# Antibody Fv recognition of bacterial single-stranded DNA-binding protein

The target was bacterial single-stranded DNA-binding protein: MLKITAIGNLTNDVELKMNEATGKPYAILRIASDRRYKDKDGNRLTDFISIKVRGPLAERCAAFAWKGCKLAASGDFETITFADEPERQPGFLIKATEVEFLSPRRAEDAASSMPAEGVDELAA

The starting antibody Fv, numbered sequentially along each chain, was: VH: QITLKESGPTLVKPTQTLTLTCTFSGFSLNKIGVFVSWIRQPPGKALEWLASIYSDGSEDNNPSLKSRLTVTKDTSKNQVVLTMTNMDPVDTATYYCARFVLRRGLGFYIDVWGQGTLVTVSS VL: DIQMTQSPSSLSTSVGDRVTITCRASQGYNFPVAWYQQKPGKAPKLLIYATSRLQSGVASRFSGSGSGTDFTFTISSLQPEDVATYFCQQSFDLPYTFGQGTKLEIK

Co-folded model of the target and the binder:
């Protein structure tokens, strides 16, 4: 059992998708988290981690998160293997059960967001 | 055109179970980013959110009423059904079904309401 | 739970006047708020979403603003058809909650 909590800034807007087999919404978030220290040359050290959210939590992330916002995600740490590429390094992600939105919303930061396909009246 | 319409009994006796049906058209609950909610308004009082049902069939209920509420959907009939047990005169209200839509990065909002149905609880 | 407290509870003013209604969240910070208009015997209608964005088909005399926990709804020049009750709403956290409403009347 591997549990993880990560805090960082979202690298791109949330893309809400549907699992074709279950009809369940999901999204893959990617956050950038800076380490508390720099390297010898003064360069920023940044870790990136992928976060999978499902169901209503995925919809909340699509509604309340945007590129650059800070969030915290908690859940299970899982490795990913690629059966058709057995020599590939395993991937990993957080399978999140909780997300907290830590950035205050500015109207200007959200102004360019487009509604997801299927939630806009024009898409209907 | 998107529409929602509530149907069911308008008079219920105390302790009885209320069943209301929301019949909607112009959209599908199989699409992500859209969900249907039940909201009530007692005469002269504030709106109160009761429950939501999502595309994956999961629901959220107002904790103050959770033991009394069940929401189900029938996607083949474009219907959502609210069941509320042990009705009391204080539950007299206009009951609405409403469509919440996701606006990416901007939140959820009710963009279309049903016309509402008044349910009176008295002997 | 996030409580939405509106002020004033009722308002009587003249055609052409500027109307201001406020809504305060009990907790949270700078989440988006919606404003609805409800005429007697009718279902609510969405006017403002995401705190300040005007819903399609809604007159430009309606506006919204806010930051932190304080939100404001404004009618720049009151018209006779604006007689209604107005509600703010949050959908950031469960349970979703509405302000208690502001009843607007014309003198």
């Amino acid at each position: 059992m591997l549990k993880i909590t990560a805090i960082g800034n979202l690298t791109n807007d949330v893309e809400l998708k549907m699992n074709e087999a279950t009809g369940k919404p999901y999204a893959i978030l990617r956050i950038a988290s800076d380490r508390r220290y720099k390297d010898k040359d003064g360069n920023r050290l940044t870790d990136f981690i992928s976060i999978k959210v499902r169901g209503p939590l995925a919809e909340r992330c699509a509604a309340f998160a945007w590129k650059g916002c800070k969030l915290a995600a908690s859940g299970d740490f899982e490795t990913i293997t690629f059966a058709d590429e057995p020599e590939r390094q395993p991937g990993f992600l957080i399978k999140a059960t909780e997300v907290e939105f830590l950035s205050p919303r500015r109207a200007e930061d959200a102004a360019s967001s487009m509604p997801a396909e299927g939630v806009d009246e024009l898409a209907a | 055109q998107i529409t929602l319409k509530e149907s069911g009994p308008t008079l219920v006796k105390p302790t009885q179970t209320l069943t209301l049906t929301c019949t909607f058209s112009g959209f599908s609950l199989n699409k992500i980013g859209v969900f249907v909610s039940w909201i009530r308004q007692p005469p002269g009082k504030a709106l109160e959110w009761l429950a939501s049902i999502y595309s994956d069939g999961s629901e959220d209920n107002n904790p103050s009423l959770k033991s009394r509420l069940t929401v189900t959907k029938d996607t083949s009939k474009n219907q959502v059904v609210l069941t509320m047990t042990n009705m009391d005169p204080v539950d007299t209200a206009t009951y609405y079904c409403a469509r919440f839509v996701l606006r990416r990065g901007l939140g959820f909002y009710i963009d279309v309401w049903g016309q509402g149905t008044l349910v009176t609880v008295s002997s | 739970d996030i409580q939405m407290t509106q002020s004033p509870s009722s308002l009587s003013t003249s055609v052409g006047d500027r109307v201001t209604i406020t809504c305060r969240a009990s907790q949270g910070y700078n989440f988006p708020v919606a404003w609805y208009q409800q005429k007697p015997g009718k279902a609510p209608k969405l006017l403002i979403y995401a705190t300040s964005r005007l819903q399609s088909g809604v007159a430009s005399r309606f506006s919204g603003s806010g930051s932190g926990t304080d939100f404001t709804f404004t009618i720049s020049s009151l018209q006779p058809e604006d007689v209604a009750t107005y509600f703010c709403q949050q959908s950031f956290d469960l349970p979703y909650t509405f302000g208690q409403g502001t009843k607007l009347e014309i003198k």

All structures and outcomes below were computed predictions, not measurements.

## 1. Heavy-chain 106 and light-chain 92

The first candidate combined L to F at heavy-chain position 106 with F to A at light-chain position 92, and it was predicted to bind far more loosely than the starting design, which remained the running best. Heavy-chain L106 had shared a backbone hydrogen bond with target A63 and rested against A110. Light-chain F92 had lain against target F64 and F101, an aromatic contact that alanine is too small to reproduce. The variant could not be placed reliably on the target, so neither substitution could be singled out.

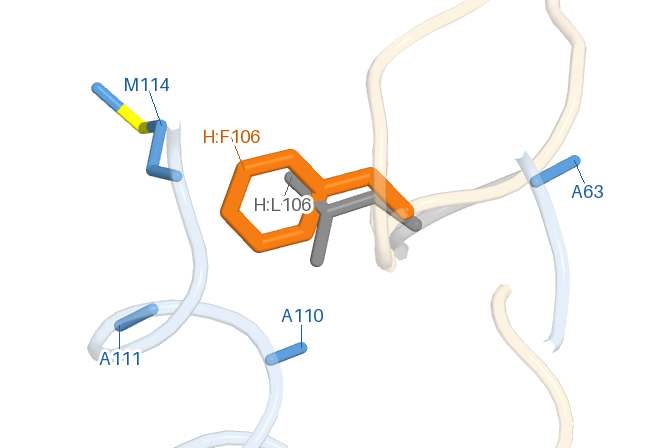
L to F at heavy-chain position 106 is shown near target A63, A110, A111 and M114, with the old side chain gray, the new one orange and target residues blue. In every panel, a dashed line is a polar contact in that particular model; the text goes by what most predictions agree on, which may be fewer bonds.

## 2. Heavy-chain 102, 104 and 106, and light-chain 32

The variant with heavy-chain L to F at position 102, R to E at 104 and L to Y at 106, plus light-chain P to E at 32, probably bound far worse, according to the prediction. Heavy-chain L102 had fitted against target E59, A62 and A63, heavy-chain R104 had hydrogen-bonded to the backbone of target V14, and light-chain P32 had touched target F64. No dependable structure emerged, but crowding along the target helix and a charge beside F64 were plausible costs.

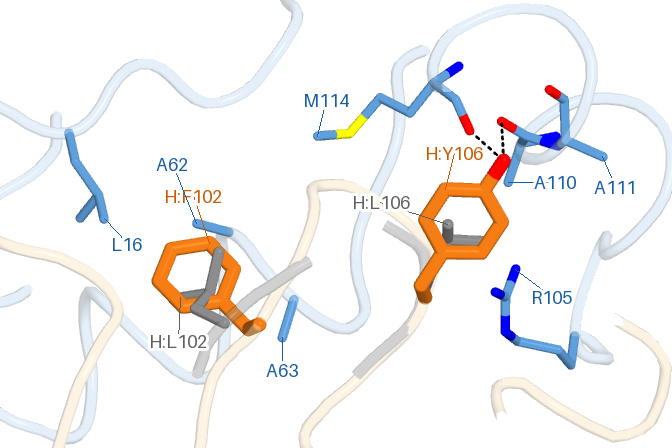
Heavy-chain L to F at position 102 and L to Y at 106 are shown near target A62, A63 and A110.

## 3. Heavy-chain 33, 54, 99 and 102

Heavy-chain G to T at position 33, Y to T at 54, R to I at 99 and L to D at 102 were expected to make the binder far looser than the running best. The G33 backbone had hydrogen-bonded to target E59 and Y54 had leaned on target P56, while R99 had no stable partner. The new geometry was uncertain, although aspartate at 102 would presumably have brought negative charge close to target E59.

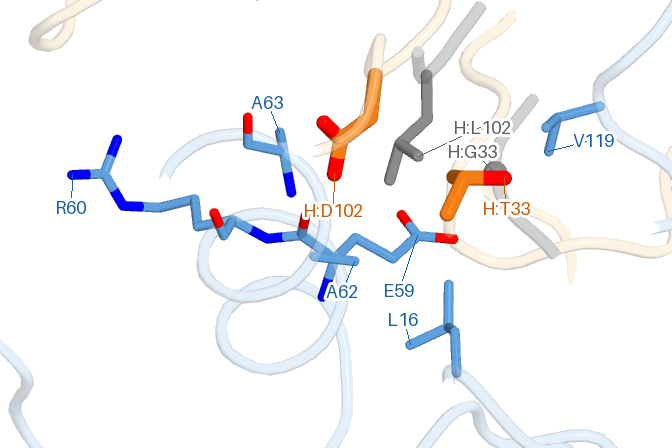
Heavy-chain L to D at position 102 and G to T at 33 are laid onto the earlier pose near target L16, E59, A62 and A63.

## 4. Heavy-chain 56

The substitution evaluated was D to S at heavy-chain position 56, and the resulting binder was predicted to be about as tight as the running best. Both residues lay against target K24, which suggested that the negative charge contributed little despite the nearby lysine. The aspartate was retained.

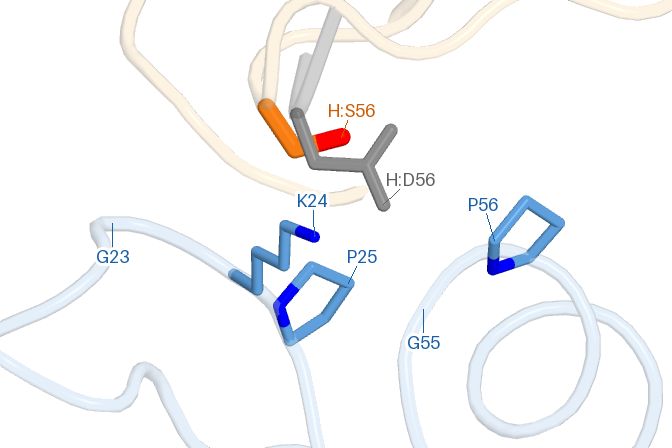
D to S at heavy-chain position 56 is shown near target G23, K24 and P25.

## 5. Heavy-chain 30, 58 and 103, and light-chain 92

The variant with heavy-chain N to V at position 30, S to I at 58 and R to F at 103, plus light-chain F to Y at 92, was predicted to bind much worse. The original heavy-chain residues had only grazed target M18, P56 and A63, respectively. Tyrosine's hydroxyl may have been unwelcome beside target F64 and F101, but without a trustworthy structure the contacts left the loss unexplained.

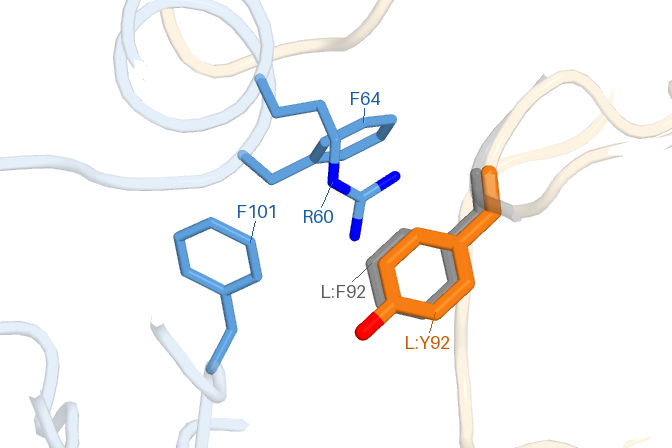
F to Y at light-chain position 92 is shown near target R60, F64 and F101.

## 6. Heavy-chain 30, 32 and 105, and light-chain 29

Heavy-chain N to S at position 30, I to L at 32 and G to R at 105, with light-chain Y to F at 29, made the modelled binder far looser than the running best. Heavy-chain I32 had nestled among target L16, K17, M18 and P25, the heavy-chain G105 backbone had bonded to target A62, A63 and R105, and light-chain Y29 had touched target P104. Leucine branches differently from isoleucine and may have fitted poorly, but the variant had no clear placement to confirm this.

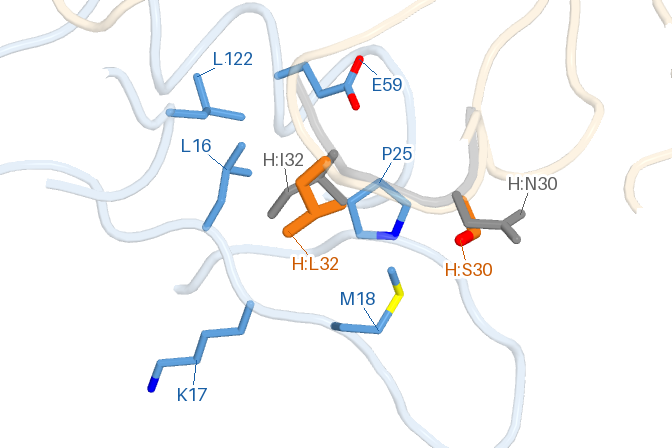
Heavy-chain I to L at position 32 and N to S at 30 are shown near target L16, K17, M18 and P25.

## 7. Heavy-chain 33, 56, 58 and 111

This candidate carried heavy-chain G to L at position 33, D to L at 56, S to T at 58 and D to A at 111, and it was computed to be a much looser binder than the running best. S58 and D111 had made little or no target contact, whereas D56 had touched target K24 and G33 had approached target E59 through its backbone. A leucine at 33 could have obstructed that approach, though the new arrangement remained unresolved.

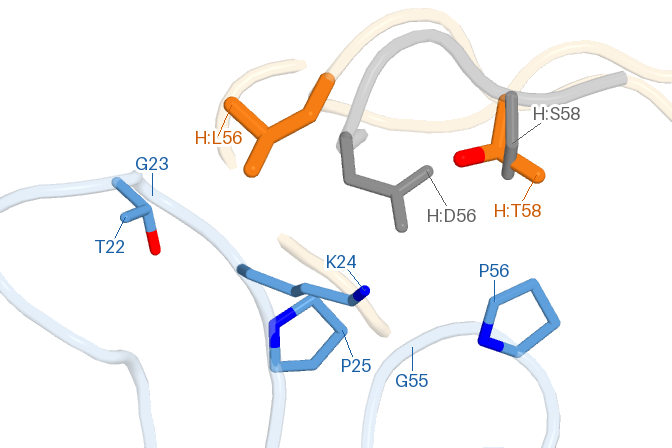
Heavy-chain D to L at position 56 and S to T at 58 are laid onto the earlier pose near target K24, P25 and P56.

## 8. Heavy-chain 55

The variant with S to W at heavy-chain position 55 probably bound far worse, as modelled. Serine had merely brushed target G23, P25 and E59, yet this substitution alone left no convincing complex. The likeliest reading was that the position lay too close to the target, or to neighbouring binder loops, to hold an indole ring. A light contact need not mean spare room.

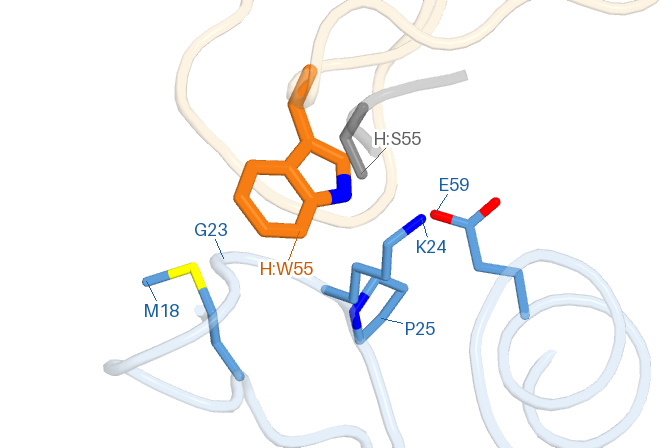
S to W at heavy-chain position 55 is shown near target M18, G23, P25 and E59.

## 9. Heavy-chain 33, 106 and 108, and light-chain 92

Heavy-chain G to Y at position 33, L to N at 106 and F to L at 108, with light-chain F to P at 92, were expected to loosen binding greatly. Heavy-chain F108 had spanned target E59, R60, A63 and F64, and light-chain F92 had met the same helix, bonding to R60 through its backbone. Losing both rings while adding bulk at 33 plausibly undermined the centre of the interface, although no reliable structure was obtained.

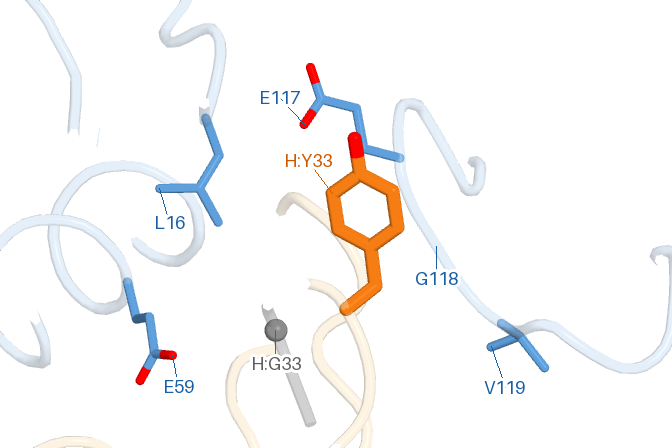
G to Y at heavy-chain position 33 is shown near target L16, E59 and V119.

## 10. Heavy-chain 54, 104 and 111, and light-chain 92

Under evaluation were heavy-chain Y to V at position 54, R to M at 104 and D to N at 111, with light-chain F to E at 92, and predicted binding was far looser than for the running best. The new contacts could not be established. However, valine offered less surface to target P56, methionine could not repeat arginine's hydrogen bond to target V14, and glutamate seemed a poor partner for target F64 and F101.

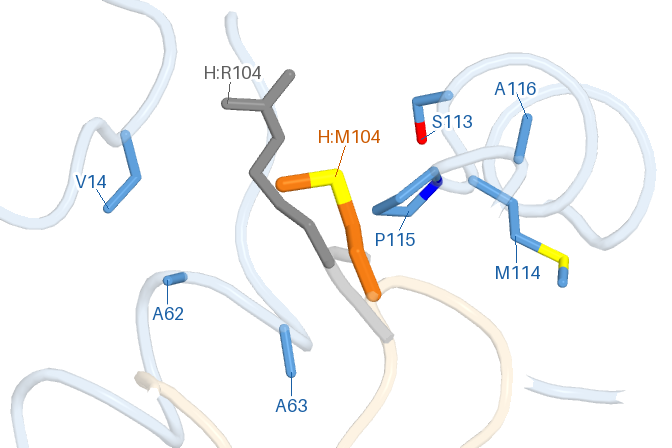
R to M at heavy-chain position 104 is shown near target V14, A62 and M114.

## 11. Heavy-chain 106 and light-chain 92

The variant with L to D at heavy-chain position 106 and F to L at light-chain position 92 was predicted to bind much worse, leaving the starting design as the running best. Its position on the target was ill defined. Aspartate may have been costly to bury against target A110, and leucine, though hydrophobic, lacked a flat ring to present to target F64 and F101.

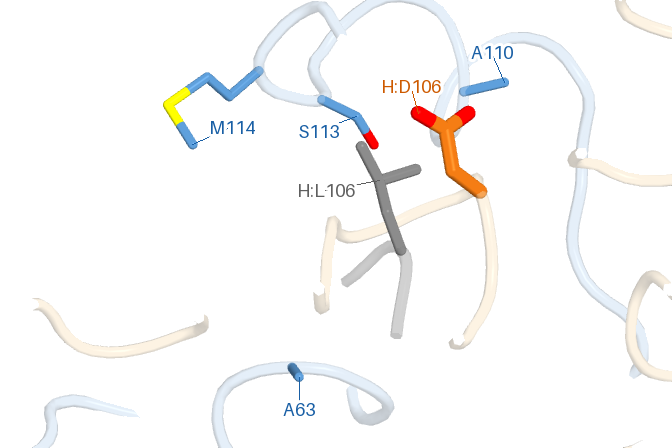
L to D at heavy-chain position 106 is shown near target A63, A110, S113 and M114.

## 12. Heavy-chain 105

G to R at heavy-chain position 105 made the predicted binding tighter, and this candidate became the running best. The backbone kept its hydrogen bonds to target A62, A63 and R105, while the new side chain formed a salt bridge with target D13 and lay against W66. Arginine apparently suited the site because it could extend past an aromatic surface to reach a carboxylate. The same substitution had appeared in candidate 6, where its companions presumably masked the benefit.

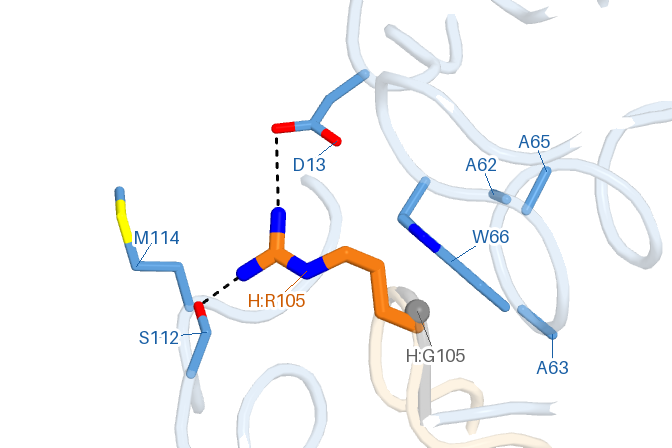
G to R at heavy-chain position 105 is shown near target D13, A62, A63 and W66.

## 13. Light-chain 29 and 30

This candidate added light-chain Y to D at position 29 and N to G at 30, and the resulting binder was predicted to be tighter than the running best. In that running best, Y29 no longer held a steady contact, while N30 touched target P104 and R105 and hydrogen-bonded to the latter's backbone. Afterwards D29 rested on target P104 and made a backbone-to-backbone hydrogen bond with target R105, which G30 only skimmed.

Glycine's flexibility may have let the loop settle differently, and a negative charge may have suited the nearby arginine, although no salt bridge appeared. Both substitutions were carried forward, their separate contributions unknown.

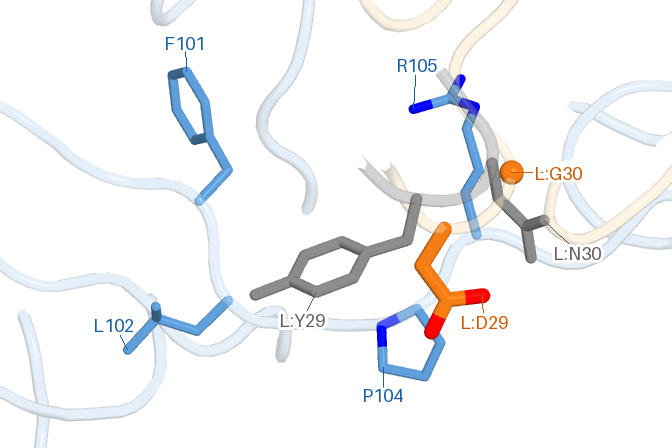
Light-chain Y to D at position 29 and N to G at 30 are shown near target P104 and R105.

## 14. Heavy-chain 32, 103 and 107, and light-chain 53

The variant with heavy-chain I to V at position 32, R to S at 103 and G to M at 107, plus light-chain R to L at 53, was computed to bind far worse and was set aside. Heavy-chain I32 had touched target L16, M18 and P25, and heavy-chain R103 had touched target V119, so shorter side chains may have lost packing. Light-chain R53 had only grazed target S113 and M114. Heavy-chain G107 had bonded to the backbone of target A63, where methionine might not have fitted, but no credible complex distinguished these causes.

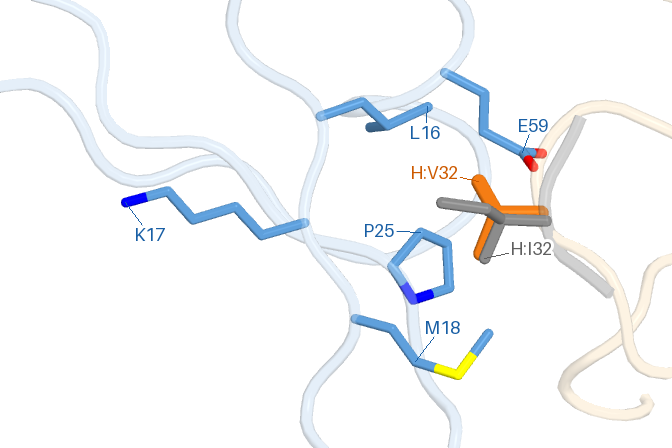
I to V at heavy-chain position 32 is laid onto the earlier pose near target L16, M18 and P25.

## 15. Heavy-chain 105 and light-chain 93

R to G at heavy-chain position 105 and D to S at light-chain position 93 were expected to make the binder looser than the running best, and neither was kept. Glycine gave up the salt bridge to target D13, the packing against W66 and the backbone bond to A63. Serine lost the salt bridge that D93 had made with target R60, and light-chain D29 also lost its backbone bond to target R105. The result agreed with candidate 12 but did not isolate the value of D93.

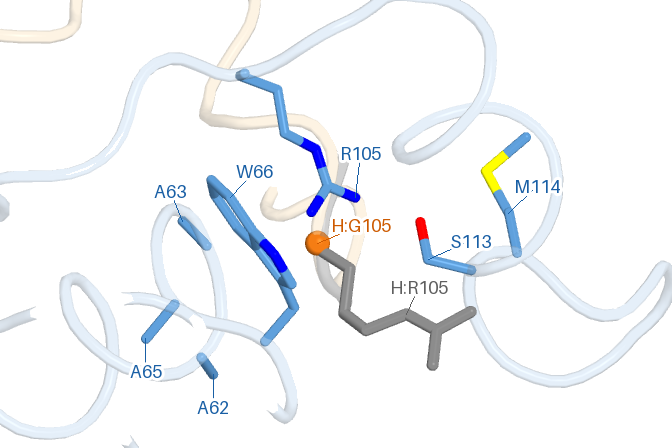
R to G at heavy-chain position 105 is shown near target A62, A63, W66 and R105.

## 16. Heavy-chain 34, 60 and 104, and light-chain 31

The substitutions evaluated were heavy-chain V to I at position 34, D to E at 60 and R to P at 104, with light-chain F to I at 31, and the resulting binder was predicted to be tighter than the running best. Heavy-chain V34 had barely reached target E59 and L122, whereas the larger I34 packed against target V119. Heavy-chain P104 exchanged arginine's salt bridge with target E121 for contact with L122. Heavy-chain position 60 had no steady target contact before or after, and light-chain position 31 lost a faint one with target R105.

Nonpolar packing against the target's C-terminal end, perhaps helped by proline stiffening the loop, offered a reasonable explanation. All four substitutions were kept, with none individually credited.

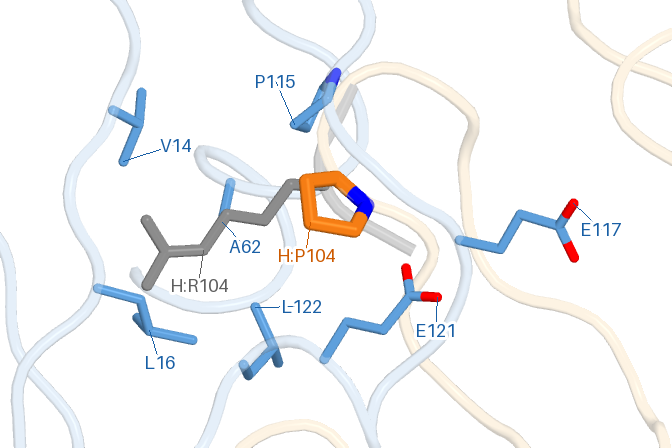
R to P at heavy-chain position 104 is shown near target V14, E121 and L122.

## The overall best design

Candidate 16 was the overall best, predicted to bind far better than the starting design, with moderate confidence in its modelled interface. It had acquired heavy-chain I34, E60, P104 and R105, and light-chain D29, G30 and I31.

Its sequence was: VH: QITLKESGPTLVKPTQTLTLTCTFSGFSLNKIGIFVSWIRQPPGKALEWLASIYSDGSEENNPSLKSRLTVTKDTSKNQVVLTMTNMDPVDTATYYCARFVLRPRLGFYIDVWGQGTLVTVSS VL: DIQMTQSPSSLSTSVGDRVTITCRASQGDGIPVAWYQQKPGKAPKLLIYATSRLQSGVASRFSGSGSGTDFTFTISSLQPEDVATYFCQQSFDLPYTFGQGTKLEIK

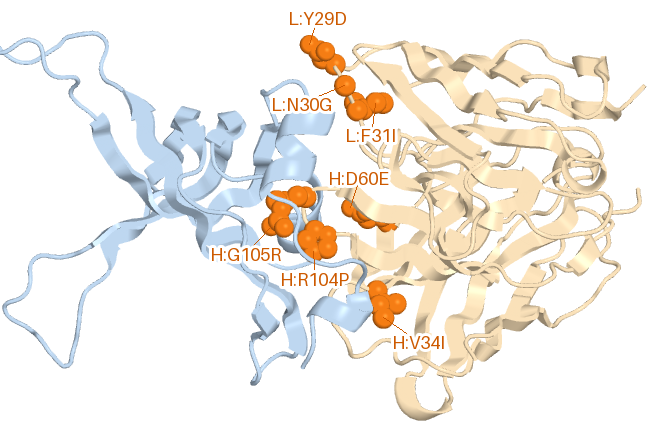
The whole final complex is shown with the target pale blue, the binder pale orange and the side chains that differ from the start as orange spheres.

## What the predictions favored

The predictions favored a heavy-chain loop held against target A62 and A63 by backbone hydrogen bonds from positions 105 to 107. Nonpolar residues flanked it: heavy-chain L102 and F108 lay on the target helix, and light-chain P32 and F92 met target F64, with F92 also reaching F101. Heavy-chain I32 covered the neighbouring target patch around L16, M18 and P25, and heavy-chain Y54 covered target P56.

The clearest single gain was arginine at heavy-chain 105, long and positive enough to engage target W66 and D13. Light-chain D29 and G30 were favored as a pair beside target P104 and R105. Nonpolar heavy-chain I34 and P104, facing target V119 and L122, were favored as part of a larger set. Acidic light-chain D93 complemented target R60, whereas the charge at heavy-chain 56 appeared dispensable.

The clearest thing to avoid was tryptophan at heavy-chain 55. Every candidate that replaced heavy-chain G33, I32, L102, L106 or G107, or light-chain F92, was also predicted to bind far worse, although always with other substitutions present. On that more limited evidence, the predictions favored keeping the close-approaching glycines small and preserving the shapes of the nonpolar side chains around them.